Student: The target is a 4Fe-4S ferredoxin from an unclassified Limnohabitans: MKLPHIHTPRCTGCGWCVAACPPGVLSLQVVAWRKHAVLHDQQGCTGCSLCERRCPFGVITMVKTPQPVKPQA

The starting design is an antibody Fv: VH: QVQLQQSGAELARPGASVKLSCKASGYTFDLAFISWVKQRTGQGLEWIGENRILSGKVYHNEKFRGKATLTADKSSSTAYVQLSSLTSEDSAVYFCARFNWRGFSYYWGQGTLVTVSA VL: DVLMTQTPLSLPVSLGDQASISCRSSQSLLLSKGYTLLEWYLQKPGQSPKLLIYKASNRFSGVPDRFSGSGSGTDFTLKISRVEAEDLGVYYCFQNYGYTSTFGGGTKLEIK

The two are predicted to dock like this:
Amino acid sequence: MKLPHIHTPRCTGCGWCVAACPPGVLSLQVVAWRKHAVLHDQQGCTGCSLCERRCPFGVITMVKTPQPVKPQA
Amino acid sequence: QVQLQQSGAELARPGASVKLSCKASGYTFDLAFISWVKQRTGQGLEWIGENRILSGKVYHNEKFRGKATLTADKSSSTAYVQLSSLTSEDSAVYFCARFNWRGFSYYWGQGTLVTVSA
Amino acid sequence: DVLMTQTPLSLPVSLGDQASISCRSSQSLLLSKGYTLLEWYLQKPGQSPKLLIYKASNRFSGVPDRFSGSGSGTDFTLKISRVEAEDLGVYYCFQNYGYTSTFGGGTKLEIK
């Protein structure tokens, strides 16, 4: 299954990927006064790749996801 | 302003290949989307595909998969379409166009005539 | 694939007439934020296509206000309120929504 990877250093925060995301799993977030796209709901993503097509800067790439294990206390 | 200068007319024999070029002048070629469009004489426009220069991702009209190969050379700010296994059906004018993300518009090249004849 | 059906194929007019051109897509072109990725182009003989309307209803810079686009979803209309000689040519609708893009079949606007 493929998920969007956003190359945040070159993301302008234009919002086209958010507008193109049918399940609504992408959003714009501000970190350190810099706006960029974020995959905020990985489980809701369908892997459709529309966000990649709509990104005018080509900074979104669909990537096969490994099975990450998050360490928790 | 962005300008797109396309290569000159091509005369080719069936079964050959041709490679058409589209040279951009203006800023930030690697942020460009370069699209290619076919128009046979007296016919409508057909979208061939689009090359997203920065990532190298190509989106194809499936009709043209295998027929048209889209590439680019960032150092010369030039996009290419290579047409393979030419037939008379490939005789057409081929346009390149660059997406202008600010205006939702395309800047168009002047077109390149390809004539395929025995 | 998204099919774009354009009518009429030929539209003869007198100068000063209103002209209306229709475009229908096989699926909705509406994005989640209310944008509709539908464009209209004019191609004059021997020239490259030129953009008239983007996002279904927005006139591109320098396009006269006698051109207007309307519609959303699947049904779109381009209107010319008073046709001038410079408006003659072939009009195309164009979708840039999904994984591919598609032109309509074209409408030739001509004097009769």

How does it sit on the target?

Tutor: None of these binders has been made or assayed; structures and outcomes alike are predictions. Numbering is sequential along each chain, and binder residues are marked heavy or light.

The Fv gathers around target Arg53, which forms a salt bridge with heavy Glu50 and hydrogen bonds with light Asn96 and Ser101. Heavy Phe33 and Trp101 rest against target Pro56, while light CDR-L1 covers target Trp16, Ala19 and Ala20.

Student: Is the heavy Arg52Glu/light Tyr35Asp/light Thr100Trp variant a stronger binder?

Tutor: No, it's predicted to be weaker. Heavy Arg52, in CDR-H2, hydrogen-bonds to the backbone of target Arg53 and Cys55. Light Tyr35, in CDR-L1, lies against target Trp16, and light Thr100, in CDR-L3, grazes target Arg53. The variant has no reliable pose, but glutamate cannot donate those bonds, and aspartate probably covers tryptophan poorly.

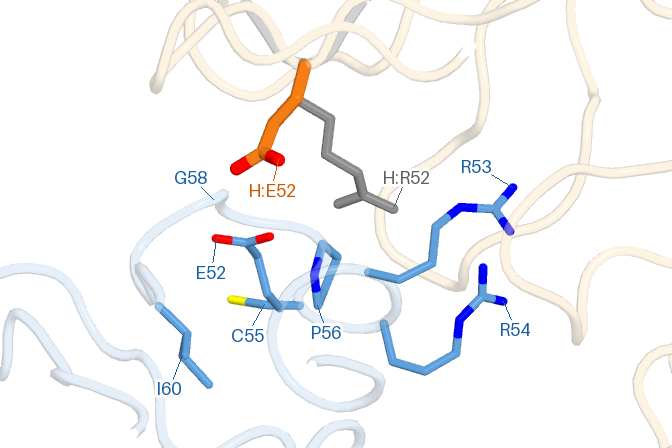
Heavy Arg52Glu overlaid on the earlier pose, with the old side chain gray, the new one orange, and target residues including Arg53 and Cys55 blue. Dashes in these pictures mark polar contacts in a single prediction; the text goes by what most predictions agree on, which may be fewer bonds.

Student: Consider light Tyr97Phe/Gly98Leu/Ser101Gly. Does it raise, lower, or preserve binding?

Tutor: It lowers predicted binding. In CDR-L3, light Tyr97 and Gly98 only brush the target, whereas light Ser101 hydrogen-bonds to target Arg53. The new geometry is uncertain; losing the serine hydroxyl or crowding the loop with leucine could each hurt.

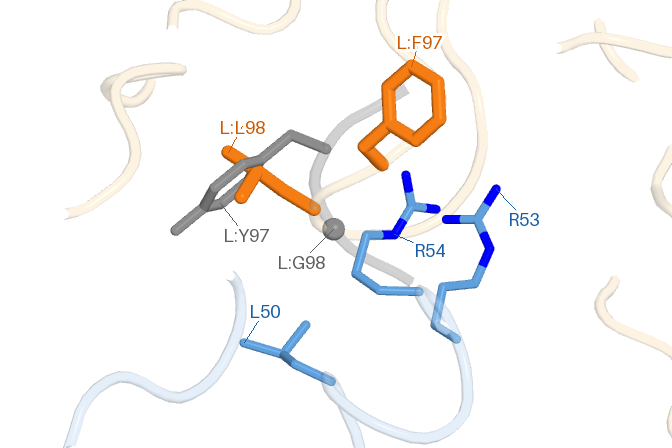
Light Tyr97Phe/Gly98Leu overlaid on the earlier pose, beside target Leu50, Arg53 and Arg54.

Student: Give a verdict on heavy Arg52Met/heavy Leu54Met/light Asn96Gln: tighter, looser, or the same?

Tutor: About the same by prediction, so the start remains the running best. Methionine gives up heavy Arg52's hydrogen bonds but also removes a positive charge near target Arg53 and Arg54, which might compensate. Heavy Leu54, in CDR-H2, has little contact to lose, and glutamine keeps an amide at light 96, in CDR-L3. No dependable pose confirms this reading.

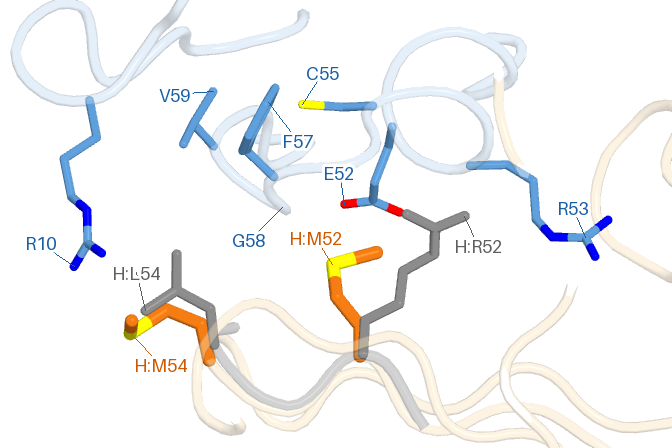
Heavy Arg52Met/Leu54Met overlaid on the earlier pose, near target Arg53, Cys55 and Val59.

Student: Does heavy Lys57Arg/light Asn96Asp/light Tyr99Ile bind more strongly?

Tutor: Yes, it's predicted to, and it becomes the running best. Light Asp96 forms salt bridges with target Arg53 and Arg54, where asparagine offered only hydrogen bonds. Heavy Arg57, in CDR-H2, adds a salt bridge to target Glu52, which lysine merely leaned on. Light Ile99, in CDR-L3, keeps tyrosine's contact with target Ser49 and Leu50 but loses Cys48. Charge pairing is the likely benefit, though no substitution is isolated.

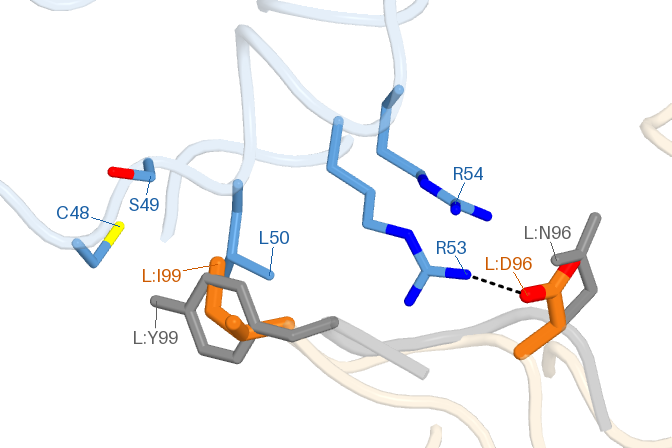
Light Tyr99Ile/Asn96Asp with target Cys48, Ser49, Leu50, Arg53 and Arg54.

Student: What does light Gly98Asp/Ile99Met/Ser101Tyr do to binding?

Tutor: It lowers it, as modelled. All three original residues hydrogen-bond to target Arg53, light Gly98 and Ile99 through their backbones. The variant cannot be placed with confidence, but larger side chains at light 98 and 101 may distort this snug arrangement, even with a complementary charge on offer.

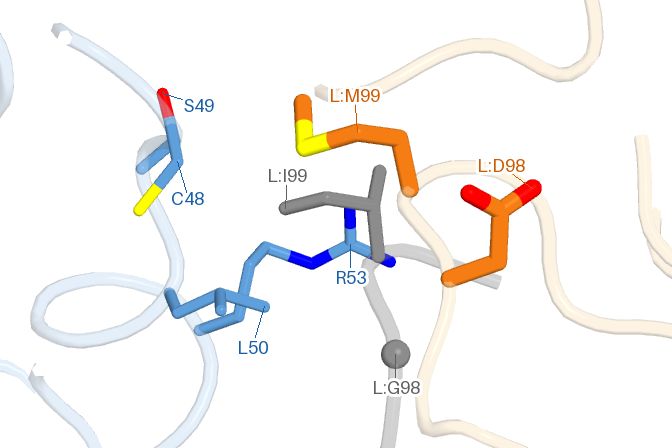
Light Ile99Met/Gly98Asp with target Cys48, Ser49, Leu50 and Arg53.

Student: Tighter, looser, or the same for heavy Arg57Gln/light Thr100Pro?

Tutor: Far looser, by prediction. Neutral glutamine cannot keep heavy Arg57's salt bridge to target Glu52. Light Thr100 hardly meets the target, but proline could bend the backbone its neighbours use to hold target Arg53. Both ideas are inferences, since the pose is unresolved.

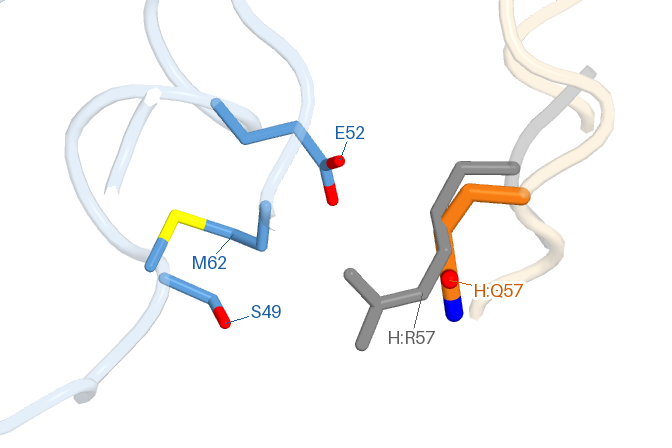
Heavy Arg57Gln with target Ser49, Glu52 and Met62.

Student: Is heavy Arg52Asp/heavy Trp101Leu/light Ile99Lys a stronger binder?

Tutor: No, it's predicted to be much weaker, with no trustworthy pose. Aspartate cannot reproduce heavy Arg52's bonds to the target backbone. Leucine offers less surface than heavy Trp101, in CDR-H3, which now lies against target Trp16 and Arg54. Lysine at light 99 may also bring unwelcome positive charge near target Arg53.

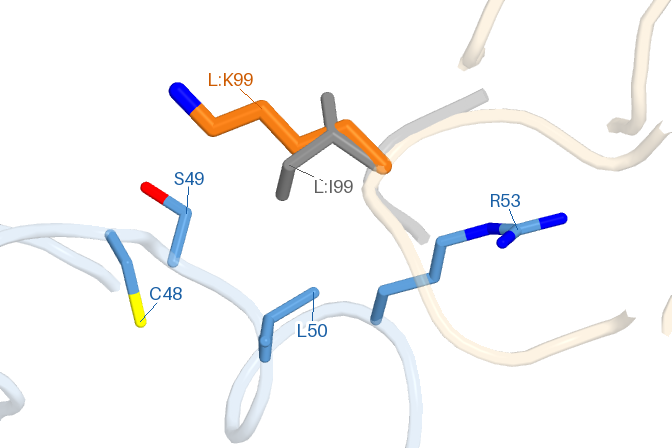
Light Ile99Lys with target Cys48, Ser49, Leu50 and Arg53.

Student: Consider heavy Ser55Tyr/heavy Arg102Glu/light Tyr97His. Is binding raised, lowered, or preserved?

Tutor: Raised in the prediction, so all three carry forward. Heavy Ser55, in CDR-H2, had no steady contact. Tyrosine there reaches target Val59, Thr61 and Val69 through Pro71, and its backbone hydrogen-bonds to target Gln72. In CDR-H3, heavy Arg102 touched target Trp16; glutamate hydrogen-bonds to it and also meets target Cys14, Pro56 and Phe57. Light 97 stays marginal. Broader packing and less positive charge against an arginine-rich site may both help.

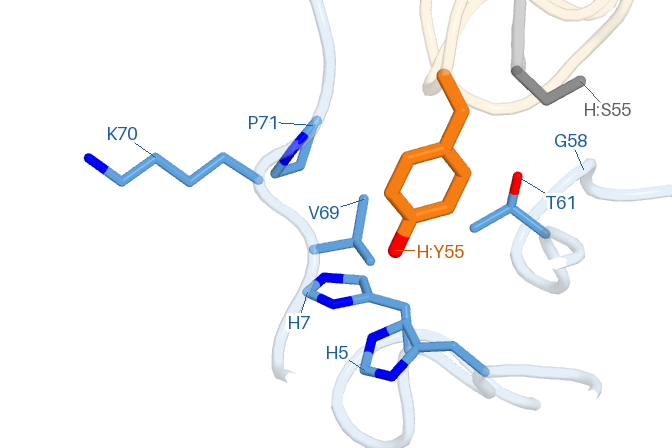
Heavy Ser55Tyr with target Thr61, Val69, Lys70 and Pro71.

Student: Your verdict on heavy Tyr55His/Gly56Thr/Arg57Thr?

Tutor: Much looser, as computed. In CDR-H2, histidine shrinks the ring lying on target Val59 and Thr61, and threonine at heavy 57 cannot form a salt bridge with target Glu52. Heavy Gly56 has no lasting contact, though its flexibility may serve the loop. The new arrangement is too uncertain to divide the blame.

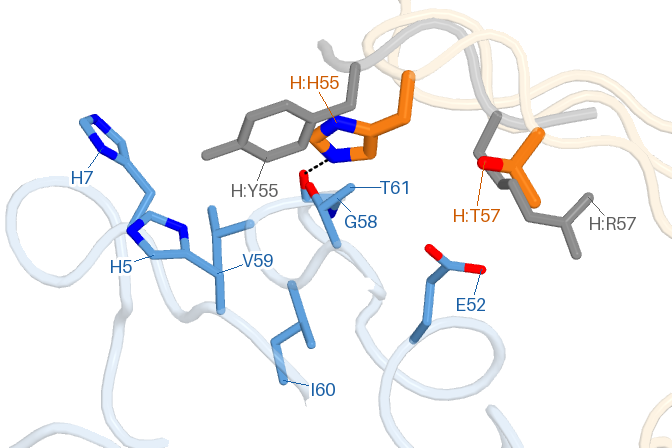
Heavy Tyr55His/Arg57Thr with target Glu52, Val59 and Thr61.

Student: Does heavy Gly56Asp/light Asp96Thr make a stronger binder?

Tutor: No, a weaker one is predicted. Light Thr96 hydrogen-bonds to target Arg54, but aspartate's salt bridges to target Arg53 and Arg54 are gone. Heavy 56 still makes no steady contact. That points toward the lost charge, although replacing glycine could carry its own cost.

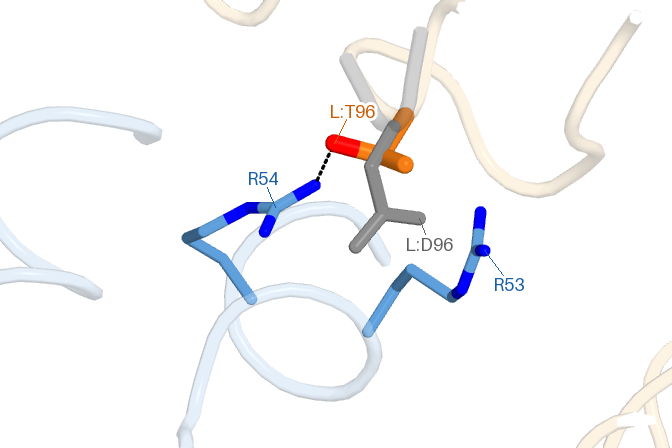
Light Asp96Thr with target Arg53 and Arg54.

Student: Take heavy Leu54Ile/Tyr55Phe/Gly56Val. Does binding rise, fall, or hold?

Tutor: Predicted binding falls sharply. In the running best, heavy Leu54 and Tyr55 both press against target Val59 and Pro71. The substitutions look mild, but they remove a hydroxyl and put two beta-branched residues into CDR-H2, perhaps restricting its shape. No clear pose emerges to settle it.

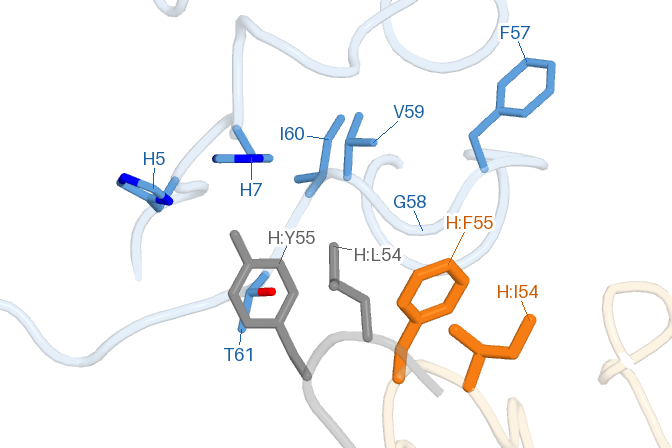
Heavy Tyr55Phe/Leu54Ile with target His7, Val59 and Thr61.

Student: Is heavy Tyr55Ser/light Asp96Asn/light Ile99Lys tighter, looser, or the same?

Tutor: Looser, as modelled. Of tyrosine's broad patch, heavy Ser55 keeps only target Thr61. Light Asn96 holds target Arg53 and Arg54 by hydrogen bonds alone. Light Lys99 gains a bond to the backbone of target Cys48 but loses the one to target Arg53. Reduced packing and charge pairing plausibly explain this step.

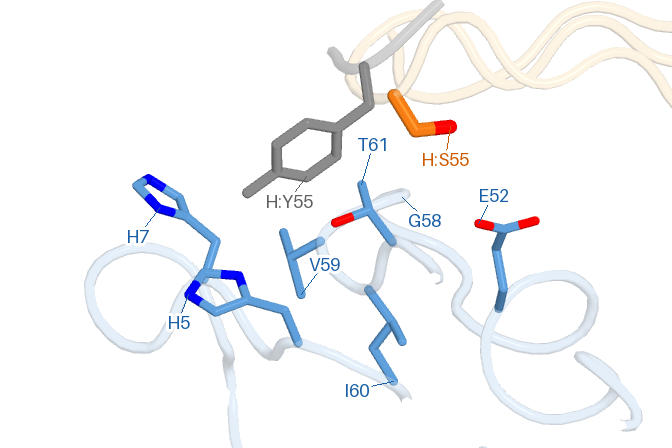
Heavy Tyr55Ser with target His7, Val59 and Thr61.

Student: Is the heavy Arg52Lys/Ile53Leu variant stronger?

Tutor: No, it's expected to be weaker. Heavy Arg52 now bonds to the backbone of target Glu52, Arg53 and Cys55, and lysine misses target Glu52. Arginine's forked tip may span those carbonyls better. Heavy 53, also in CDR-H2, has no steady contact either way, though it could act indirectly.

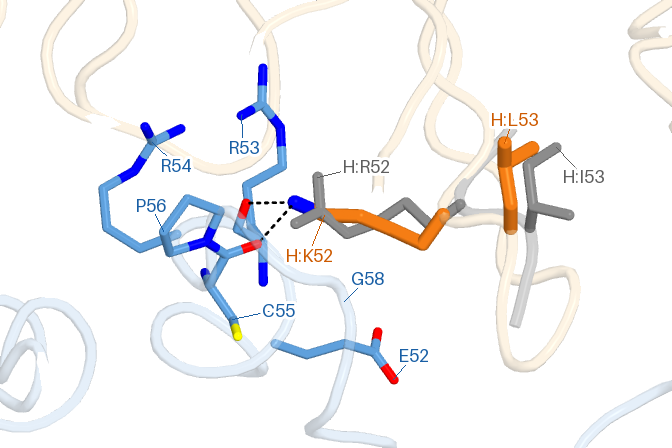
Heavy Arg52Lys/Ile53Leu with target Glu52, Arg53 and Cys55.

Student: Consider heavy Phe33Val/light Ile99Tyr. Does it raise, lower, or preserve binding?

Tutor: It raises predicted binding greatly and becomes the running best. The restored light Tyr99 lies along target Cys48, Ser49 and Leu50 and hydrogen-bonds to the Cys48 backbone, where isoleucine had been left with a backbone bond to target Arg53. In CDR-H1, heavy Val33 only skims target Pro56, which phenylalanine covered, while heavy Leu31 gains target Phe57. The smaller residue may let that loop settle differently, but the two effects cannot be separated. Light Ile99 may simply have ridden along with helpful companions earlier.

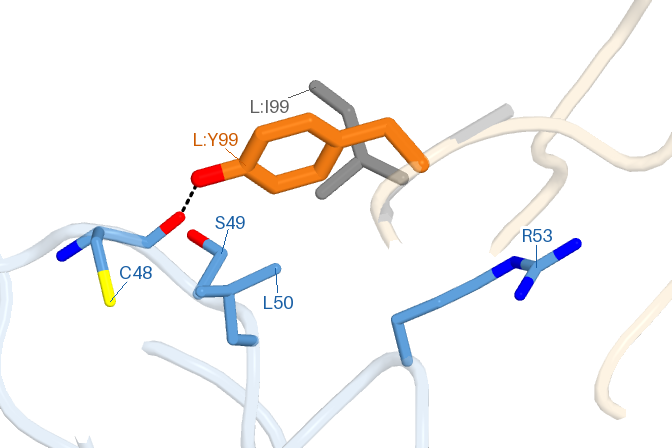
Light Ile99Tyr with target Cys48, Ser49, Leu50 and Arg53.

Student: What's the verdict on heavy Arg52Gln/light Ser32Val/light Tyr99Phe?

Tutor: Far looser in the prediction. Heavy Gln52 keeps the bond to target Glu52's backbone but loses those to target Arg53 and Cys55. In CDR-L1, light Val32 trades serine's hydrogen bonds to target Ala19 for contact with target Pro22. Light Phe99 still packs but lacks the hydroxyl for target Cys48. Each substitution sheds bonds to the target backbone, a plausible shared cause.

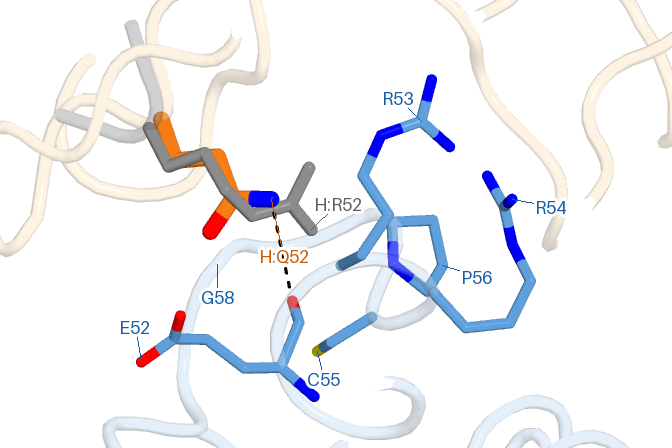
Heavy Arg52Gln with target Glu52, Arg53, Cys55 and Gly58.

Student: Is heavy Val33Tyr/Leu54Arg/Arg57His a stronger binder?

Tutor: No, it's computed to be far weaker. Heavy His57 reduces the salt bridge with target Glu52 to a hydrogen bond. Heavy Arg54 bonds to target His7 but abandons leucine's nonpolar contact with target Val59. Heavy Tyr33 only grazes target Pro56, and heavy Leu31 loses target Phe57. Any of these could contribute.

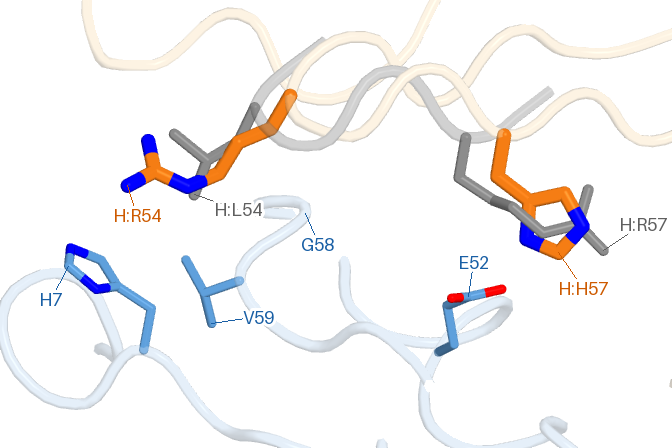
Heavy Leu54Arg/Arg57His with target His7, Glu52 and Val59.

Student: Which design is best overall?

Tutor: The one carrying heavy Phe33Val/Ser55Tyr/Lys57Arg/Arg102Glu and light Asn96Asp/Tyr97His: VH: QVQLQQSGAELARPGASVKLSCKASGYTFDLAVISWVKQRTGQGLEWIGENRILYGRVYHNEKFRGKATLTADKSSSTAYVQLSSLTSEDSAVYFCARFNWEGFSYYWGQGTLVTVSA VL: DVLMTQTPLSLPVSLGDQASISCRSSQSLLLSKGYTLLEWYLQKPGQSPKLLIYKASNRFSGVPDRFSGSGSGTDFTLKISRVEAEDLGVYYCFQDHGYTSTFGGGTKLEIK

It is predicted to bind far better than the start, with a confidently modelled interface.

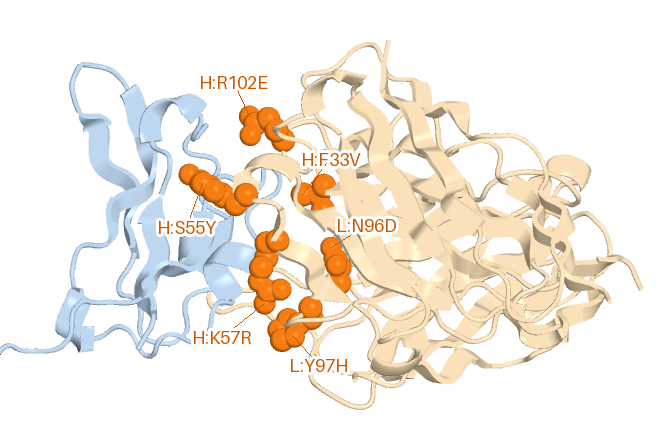
The whole final complex, target pale blue and binder pale orange, with side chains that differ from the start as orange spheres.

Student: So what does this target want from a binder?

Tutor: The predictions favor matched charges at the centre: heavy Glu50 and light Asp96 against target Arg53, light Asp96 also against target Arg54, and heavy Arg57 against target Glu52. They favor hydrogen-bond donors that reach the target backbone, namely arginine at heavy 52, tyrosine at light 99 and serine at light 32. Around these they favor aromatic and nonpolar cover, with heavy Leu54 and Tyr55 on target Val59, and heavy Trp101, light Leu31 and light Tyr35 on target Trp16. A small side chain suffices at heavy 33.

They disfavor variants that remove those salt bridges, replace the glycines at heavy 56 or light 98, or lose light Ser101, and usually those that strip away backbone-binding donors. Because every step combines substitutions, each single-position preference remains an inference.